Substitutions in a minibinder against an Acidilobus PadR-like regulator

The target is a PadR-like family transcriptional regulator from Acidilobus, possibly a single domain of it: MLDMKGGLLRGLATFMILAELAERPKCGYEIGKDISQKVGGKLPPGYVYVMLSMLEKKGLVESSPIGERKKEYRITEKGIDFLIEHEQHIDKVIALLREVEGVARSLRYSRLQKSGGLREGEPSQS

The starting design is a 71-residue minibinder: SEEEFRIDYIYSRLAGAAMEVKDPRKKRKILRLLKELADLEGNPEKFMKLAKRIWREIYGEDADEDDLFLF

Folding the sequences together gives this model.
């Protein structure tokens, strides 16, 4: 069961991984944890490693050993170029998501108004 | 390029879908096909052919353009 909702977020895993590694080098576990925290969902552990294998094959990331059984990944210059080149595609996704968020907030507000005239944003306390 | 973005998008979606496969033997086959798919990024025609096959292996049949390209 994939906690990242919808096929849209699955399709953007490369960009989320590259963005995490642009911050600093990380092992696969850290990458998965940090992305999960930011999206408010859970990534399957194997998913990050499958994606990292592909990204390393493409030369977008590289790894080095940092222990007996642990690898540290870092973004390469080619990986940075990939992020920059596709910035406009990411901007379109962001804009779409902000539109959806706006609709959802609007509908929630309308539903609260209908269900009893609740006074939103005015708590009884000081 | 748009084609490069689209190819990466499709791969990422298939890899995610593969994680939901519960049969270990089937999952192992699919993951092997995904490694082959990664080698085809320079050949869009072969890439798409294998991507559709992987979709069929995961879901049973009928990958169409909307299933792979929905954005």
């Amino acid at each position: 069961m994939l906690d990242m909702k919808g096929g849209l977020l699955r399709g953007l895993a490369t960009f989320m991984i590259l963005a995490e590694l642009a911050e600093r080098p990380k092992c696969g576990y850290e990458i998965g944890k940090d992305i999960s925290q930011k999206v408010g969902g859970k990534l399957p552990p194997g998913y990050v490693y499958v994606m990292l294998s592909m990204l390393e094959k493409k030369g977008l990331v590289e790894s080095s050993p940092i222990g007996e059984r642990k690898k540290e990944y870092r973004i390469t210059e080619k990986g940075i170029d990939f992020l920059i080149e596709h910035e406009q595609h990411i901007d379109k996704v962001i804009a779409l998501l902000r539109e959806v968020e706006g609709v959802a907030r609007s509908l929630r507000y309308s539903r609260l108004q209908k269900s009893g005239g609740l006074r939103e944003g005015e708590p009884s306390q000081s | 390029s748009e084609e490069e973005f689209r190819i990466d998008y499709i791969y990422s979606r298939l890899a995610g879908a593969a994680m939901e496969v519960k049969d270990p033997r089937k999952k192992r086959k699919i993951l092997r096909l995904l490694k082959e798919l990664a080698d085809l990024e320079g050949n869009p025609e072969k890439f798409m052919k294998l991507a559709k096959r992987i979709w069929r292996e995961i879901y049973g049949e009928d990958a169409d353009e909307d299933d792979l390209f929905l954005f």

The binder's first helix lies across a largely helical site. Its N-terminal end meets target Phe15, Phe82, His86 and His89, its middle passes Gly11, Thr14, Met51 and Met54, and its far end reaches Pro44 and Tyr47. The second helix faces target Lys57 and Lys58, and the tail reaches Leu8 and Val93. Nothing here was measured: all structures and binding effects are computed predictions. Each mutant is compared with its parent, the best design up to that point.

In this model, E4S+F5L+Y11Q+Y59R appears to leave the binder far worse at binding. No reliable pose emerges. In the parent, binder Glu4 hydrogen-bonds to target His86, Phe5 rests against Phe15, His86 and His89, and Tyr11 covers Met51 and Met54. Weakening these together may be too much, but no single substitution can be blamed.

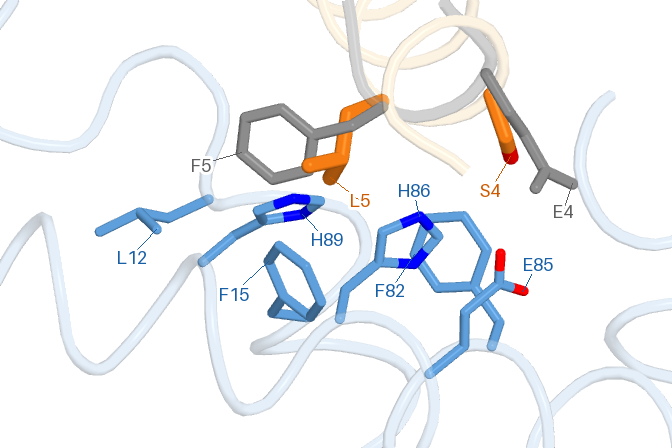
F5L and E4S near target Phe15, Phe82, His86 and His89, with old side chains gray, new ones orange and target residues blue, as in every close-up. In every panel, a dashed line is a polar contact in that particular model; only those that persist from model to model count as bonds in the text.

S1Q+F5Y+S12L+E20T is worth a look because it sharply impairs predicted binding. The complex cannot be placed with confidence. Binder Ser12 sits close against target Gly11 and Met51, where leucine may not fit, and threonine cannot keep Glu20's salt bridge to target Arg10. Either could contribute, as could the other substitutions.

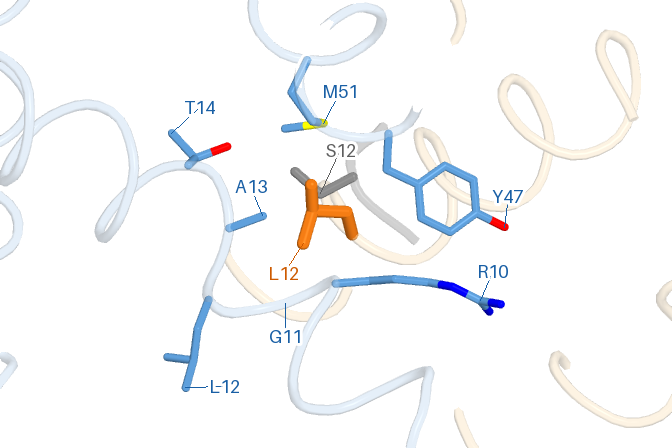
S12L among target Gly11, Thr14, Tyr47 and Met51.

Should the binder carry D8F+Y11F+E20D+A38E, its affinity is expected to rise. Binder Phe8 gives up aspartate's hydrogen bond to target Thr14 and salt bridge to Lys58, but lies against both and Phe82 while reaching Met54 and Leu60. This mostly nonpolar patch plausibly suits a ring better than a charge. Binder Phe11 keeps the methionine contacts and adds target Val50. Asp20 retains the bridge to target Arg10, though near the like-charged Asp3, and Glu38 pairs with target Lys57. The substitutions share the credit, and this mutant becomes the parent.

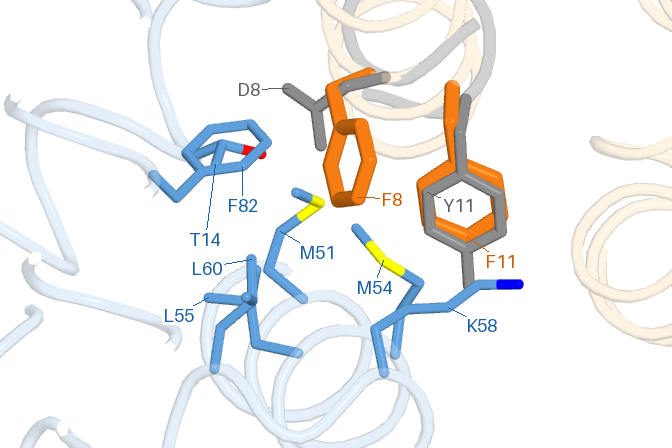
D8F and Y11F with target Thr14, Met51, Met54, Leu60 and Phe82.

So, E2K+E4D+A17W+L31E versus the new parent: the mutant is predicted to bind far more weakly. It has no dependable pose. Binder Glu2 and Glu4 had touched target His89 and His86, while Ala17 and Leu31 only grazed the target. Bulk at 17 or charge at 31 might disturb the binder's own fold, but the cause is unresolved.

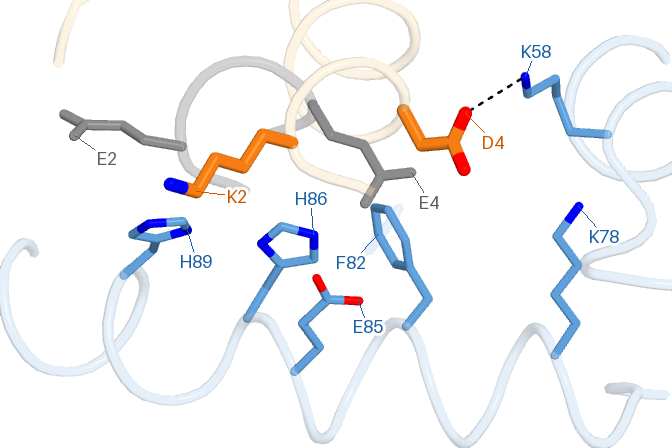
E4D and E2K near target Phe82, Glu85, His86 and His89.

E2K+L70Y appears to leave the binder worse at binding in the model. Binder Lys2 loses glutamate's contact with target His89, and Tyr70 does not keep leucine's hold on target Leu8 and Val93. Binder Phe71 also leaves target Lys92. Both ends of the chain loosen, and either could account for the decline.

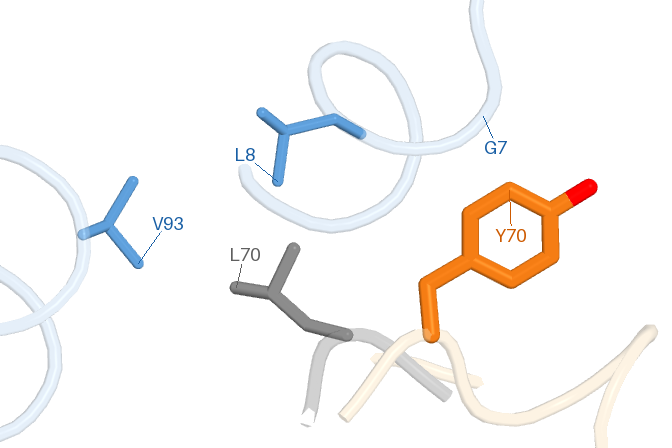
L70Y near target Gly7, Leu8 and Val93.

E41M merits attention because it improves predicted binding. Binder Glu41 formed a salt bridge with target Lys58; methionine stays against that lysine and also reaches Met54. Binder Glu38 loses its bridge to target Lys57 too, so covering nonpolar surface seems to be worth more here than these exposed charge pairs. E41M is carried forward.

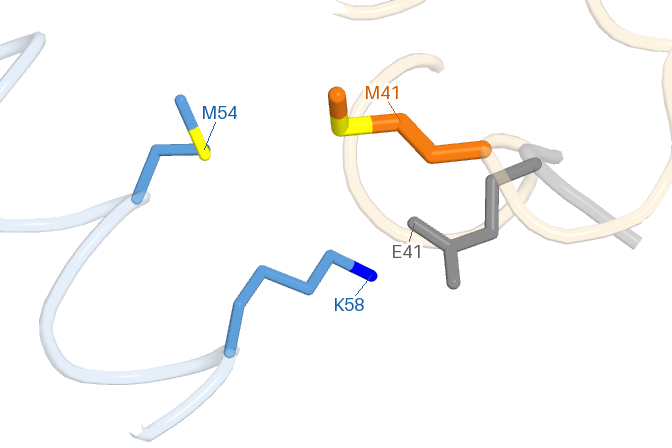
E41M beside target Met54 and Lys58.

Should the binder carry D66E, its computed affinity holds about steady. Neither acid makes a lasting target contact from this loop, and the parent is kept.

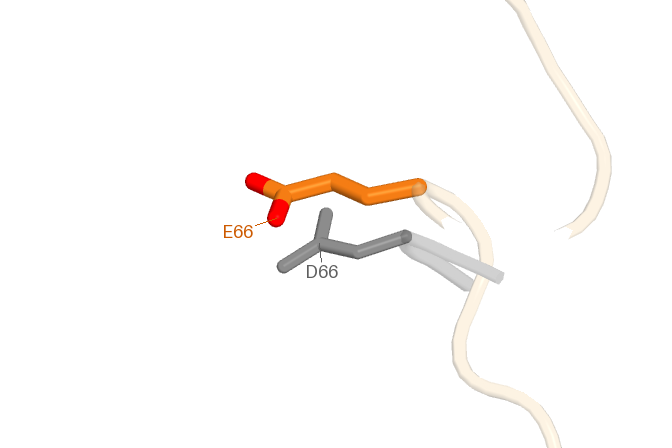
D66E, with no target residue close enough to draw.

Set S12D+G16L against the parent, and the mutant is predicted to bind far more weakly. Binder Ser12 hydrogen-bonded to target Tyr47 and the Arg10 backbone; aspartate bonds to Ala13 and Thr14 and keeps its backbone link to Tyr47. Binder Leu16 touches target Arg10, Pro44 and Tyr47, but Gly16's backbone bond and Asp20's salt bridge to Arg10 disappear. Despite the new contacts, bulk and a confined charge probably fit this close approach poorly.

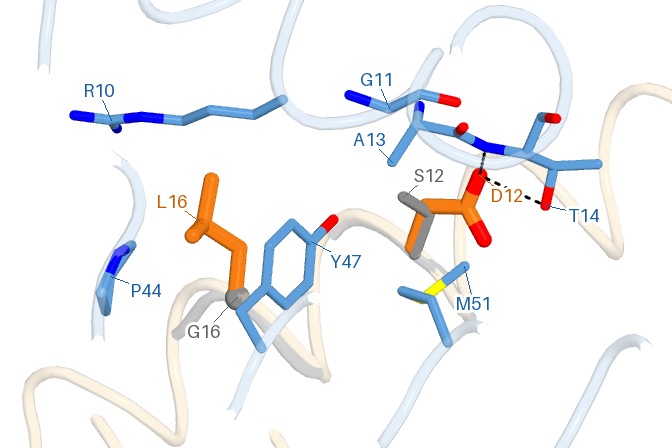
S12D and G16L with target Arg10, Thr14, Pro44 and Tyr47.

In this model, F5L alone leaves the binder worse at binding. Leucine touches the same target residues, Phe15, His86 and His89, yet neighbouring binder Glu2 and Glu4 lose contacts with the histidines. The flat ring probably seats this end of the helix better among aromatic side chains.

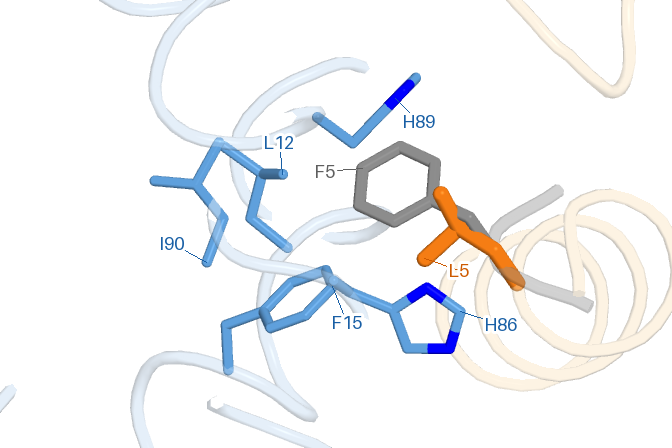
F5L among target Phe15, His86, His89 and Ile90.

F5N+S12F+A15Q+E61W is worth examining because it greatly impairs predicted binding. No trustworthy pose is found. It removes the ring at binder position 5, enlarges Ser12 and Ala15 beside target Tyr47, and removes the acid through which Glu61 paired with target Lys5. Their effects cannot be separated.

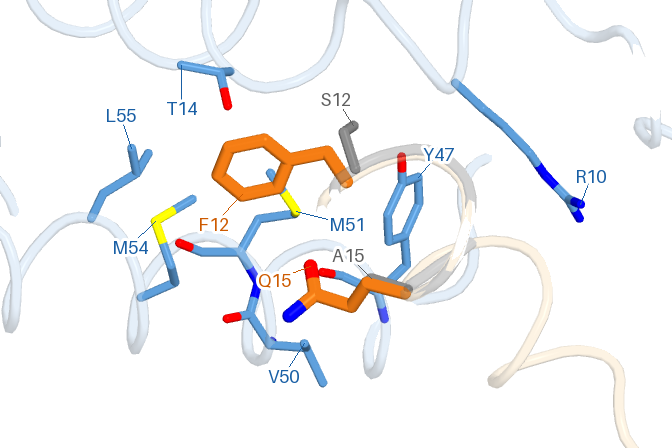
S12F and A15Q laid onto the parent's pose, near target Thr14, Tyr47, Val50 and Met51.

With D67L, the binder's affinity is expected to stay about level. Binder Asp67 only brushed target Lys5, and leucine finds no stable partner. A hydrophobic side chain apparently gains nothing here, and it is not kept.

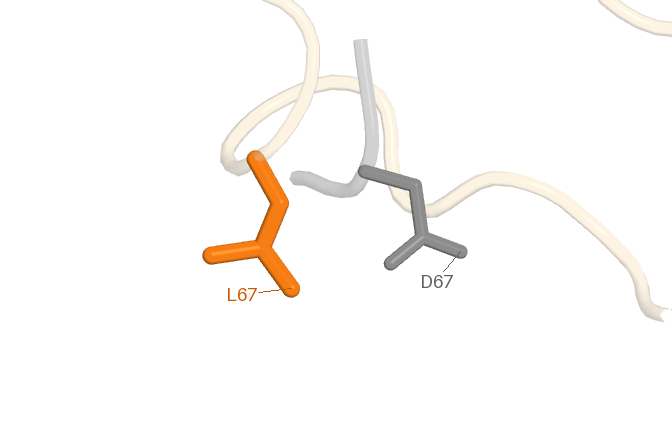
D67L, with no target residue near enough to show.

So, S12Q versus the parent: the mutant is predicted to bind far more weakly. This substitution alone is enough to leave the pose uncertain. Glutamine can hydrogen-bond as serine does, so its length is the likelier problem between target Gly11, Tyr47 and Met51. That fits the earlier mutants with leucine, aspartate or phenylalanine here.

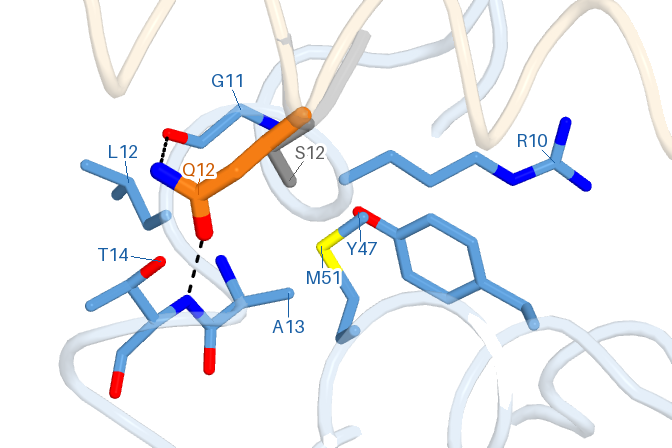
S12Q among target Arg10, Gly11, Tyr47 and Met51.

S1H+Y9H+D39P+E61N appears to leave the modelled binder worse at binding. Binder His1 engages target Glu85, and His9 bonds to the Gly11 backbone but loses tyrosine's contact with Leu12. Binder Pro39 and Asn61 forfeit salt bridges to target Lys57 and Lys5, and proline may strain the second helix. The new contacts do not seem to repay these losses.

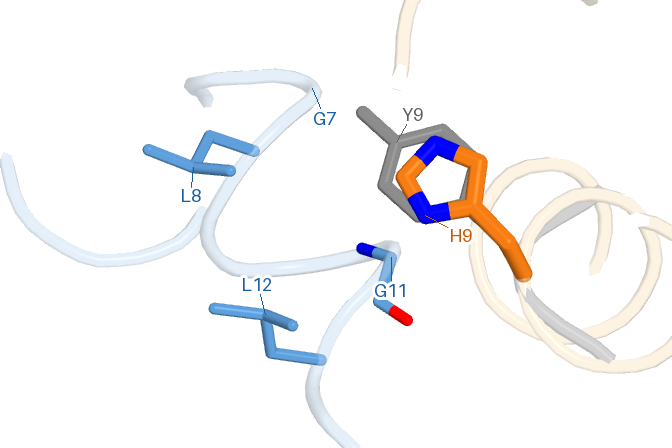
Y9H beside target Gly7, Leu8, Gly11 and Leu12.

R13Y+M41G deserves a look because it severely impairs predicted binding. Binder Arg13 bonded to the backbone of target Lys5 and lay against Arg10 and Gly11; tyrosine touches Gly7 and Arg10 without that bond. Binder Gly41 abandons methionine's cover of target Met54 and Lys58, and may weaken its helix. Both could matter.

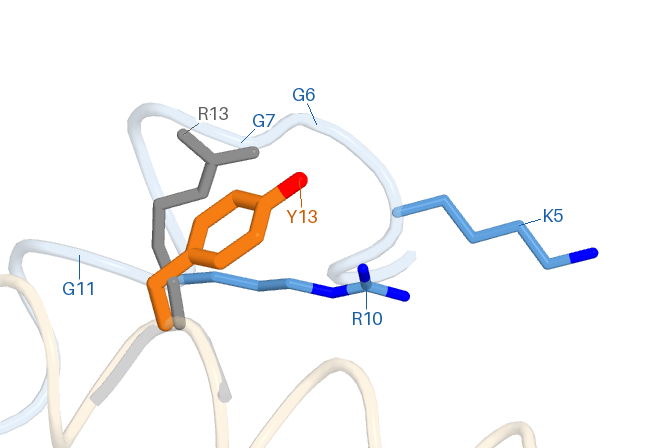
R13Y near target Lys5, Gly7, Arg10 and Gly11.

Should the binder carry A15I, its affinity is predicted to fall. Alanine touches target Tyr47, and isoleucine adds Val50 and Met51. However, binder Phe11 loses target Met51 and binder Met19 loses Gly46, suggesting that the branched side chain displaces its neighbours.

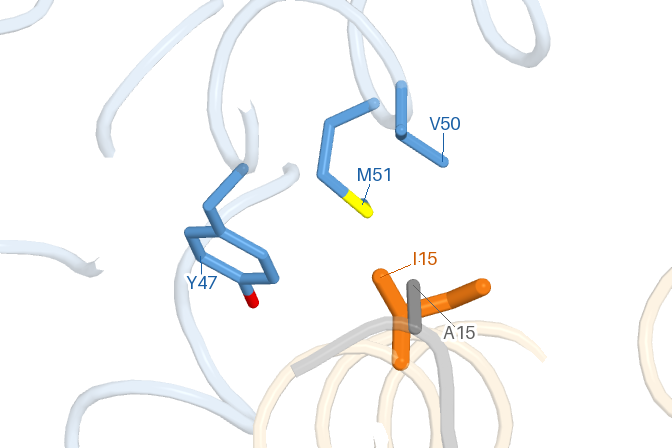
A15I against target Tyr47, Val50 and Met51.

Comparing A17L+Y59Q with the parent, the mutant is expected to bind more weakly. Both original binder residues only skim target Arg10. Leu17 reaches target Gly6, and Gln59 makes no lasting contact. Binder Ser12 trades hydrogen bonds with target Arg10 and Tyr47 for one with Thr14, and Met19 leaves Pro44, hinting at a shifted first helix.

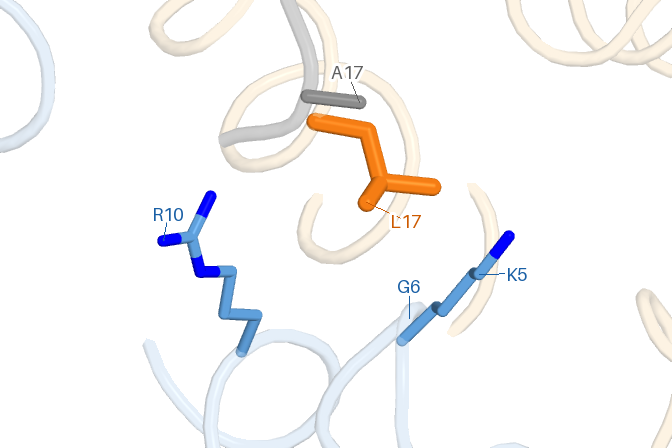
A17L near target Lys5, Gly6 and Arg10.

In this model, S12G+D66E appears to leave the binder better at binding. Binder Gly12 gives up serine's side-chain contacts and keeps only the backbone hydrogen bond to target Tyr47, while Glu66 stays clear of the target. Since D66E alone changed little, glycine is the likely source of the gain, perhaps by letting the helix settle closer. Both are kept.

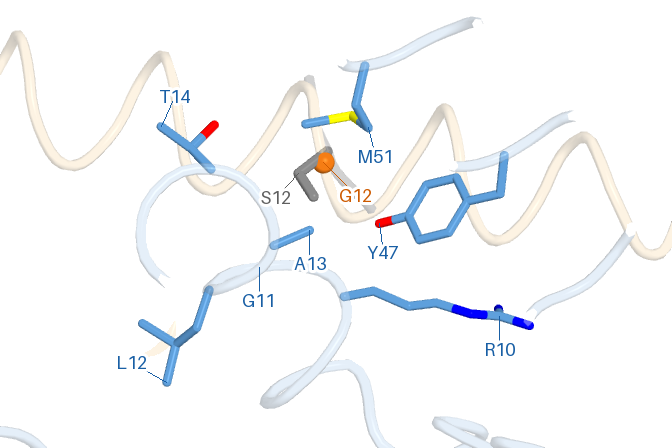
S12G among target Arg10, Gly11, Tyr47 and Met51.

This mutant is the best design overall. It carries D8F+Y11F+S12G+E20D+A38E+E41M+D66E and is predicted to bind far better than the start: SEEEFRIFYIFGRLAGAAMDVKDPRKKRKILRLLKELEDLMGNPEKFMKLAKRIWREIYGEDADEEDLFLF

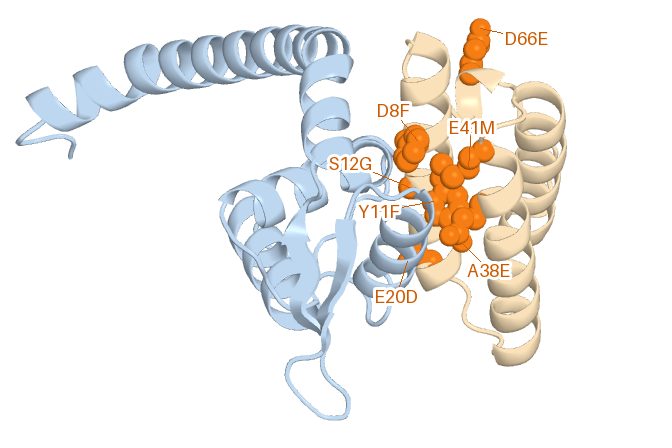
The final complex, with the target pale blue, the binder pale orange and side chains that differ from the start as orange spheres.

The predictions favor a first helix with large nonpolar side chains flanking a tight, small-residue centre. Binder position 5 prefers phenylalanine to leucine against target Phe15, His86 and His89. Phenylalanines at 8 and 11, though introduced together with other changes, cover the patch around target Met51, Met54, Leu60 and Phe82, and methionine at 41 extends that cover. Position 12 does best as glycine, and 15 prefers alanine to isoleucine.

With less direct evidence, they favor keeping binder Gly16 small, Tyr9 and Arg13 against target Gly11, acids at 20 and 39 for target Arg10 and Lys57, and Leu70 and Phe71 over target Val93. The loop substitutions tested alone at 66 and 67 offer little. Avoid anything larger than serine at 12, and be wary of bulk nearby, where extra contacts repeatedly accompany weaker predicted binding.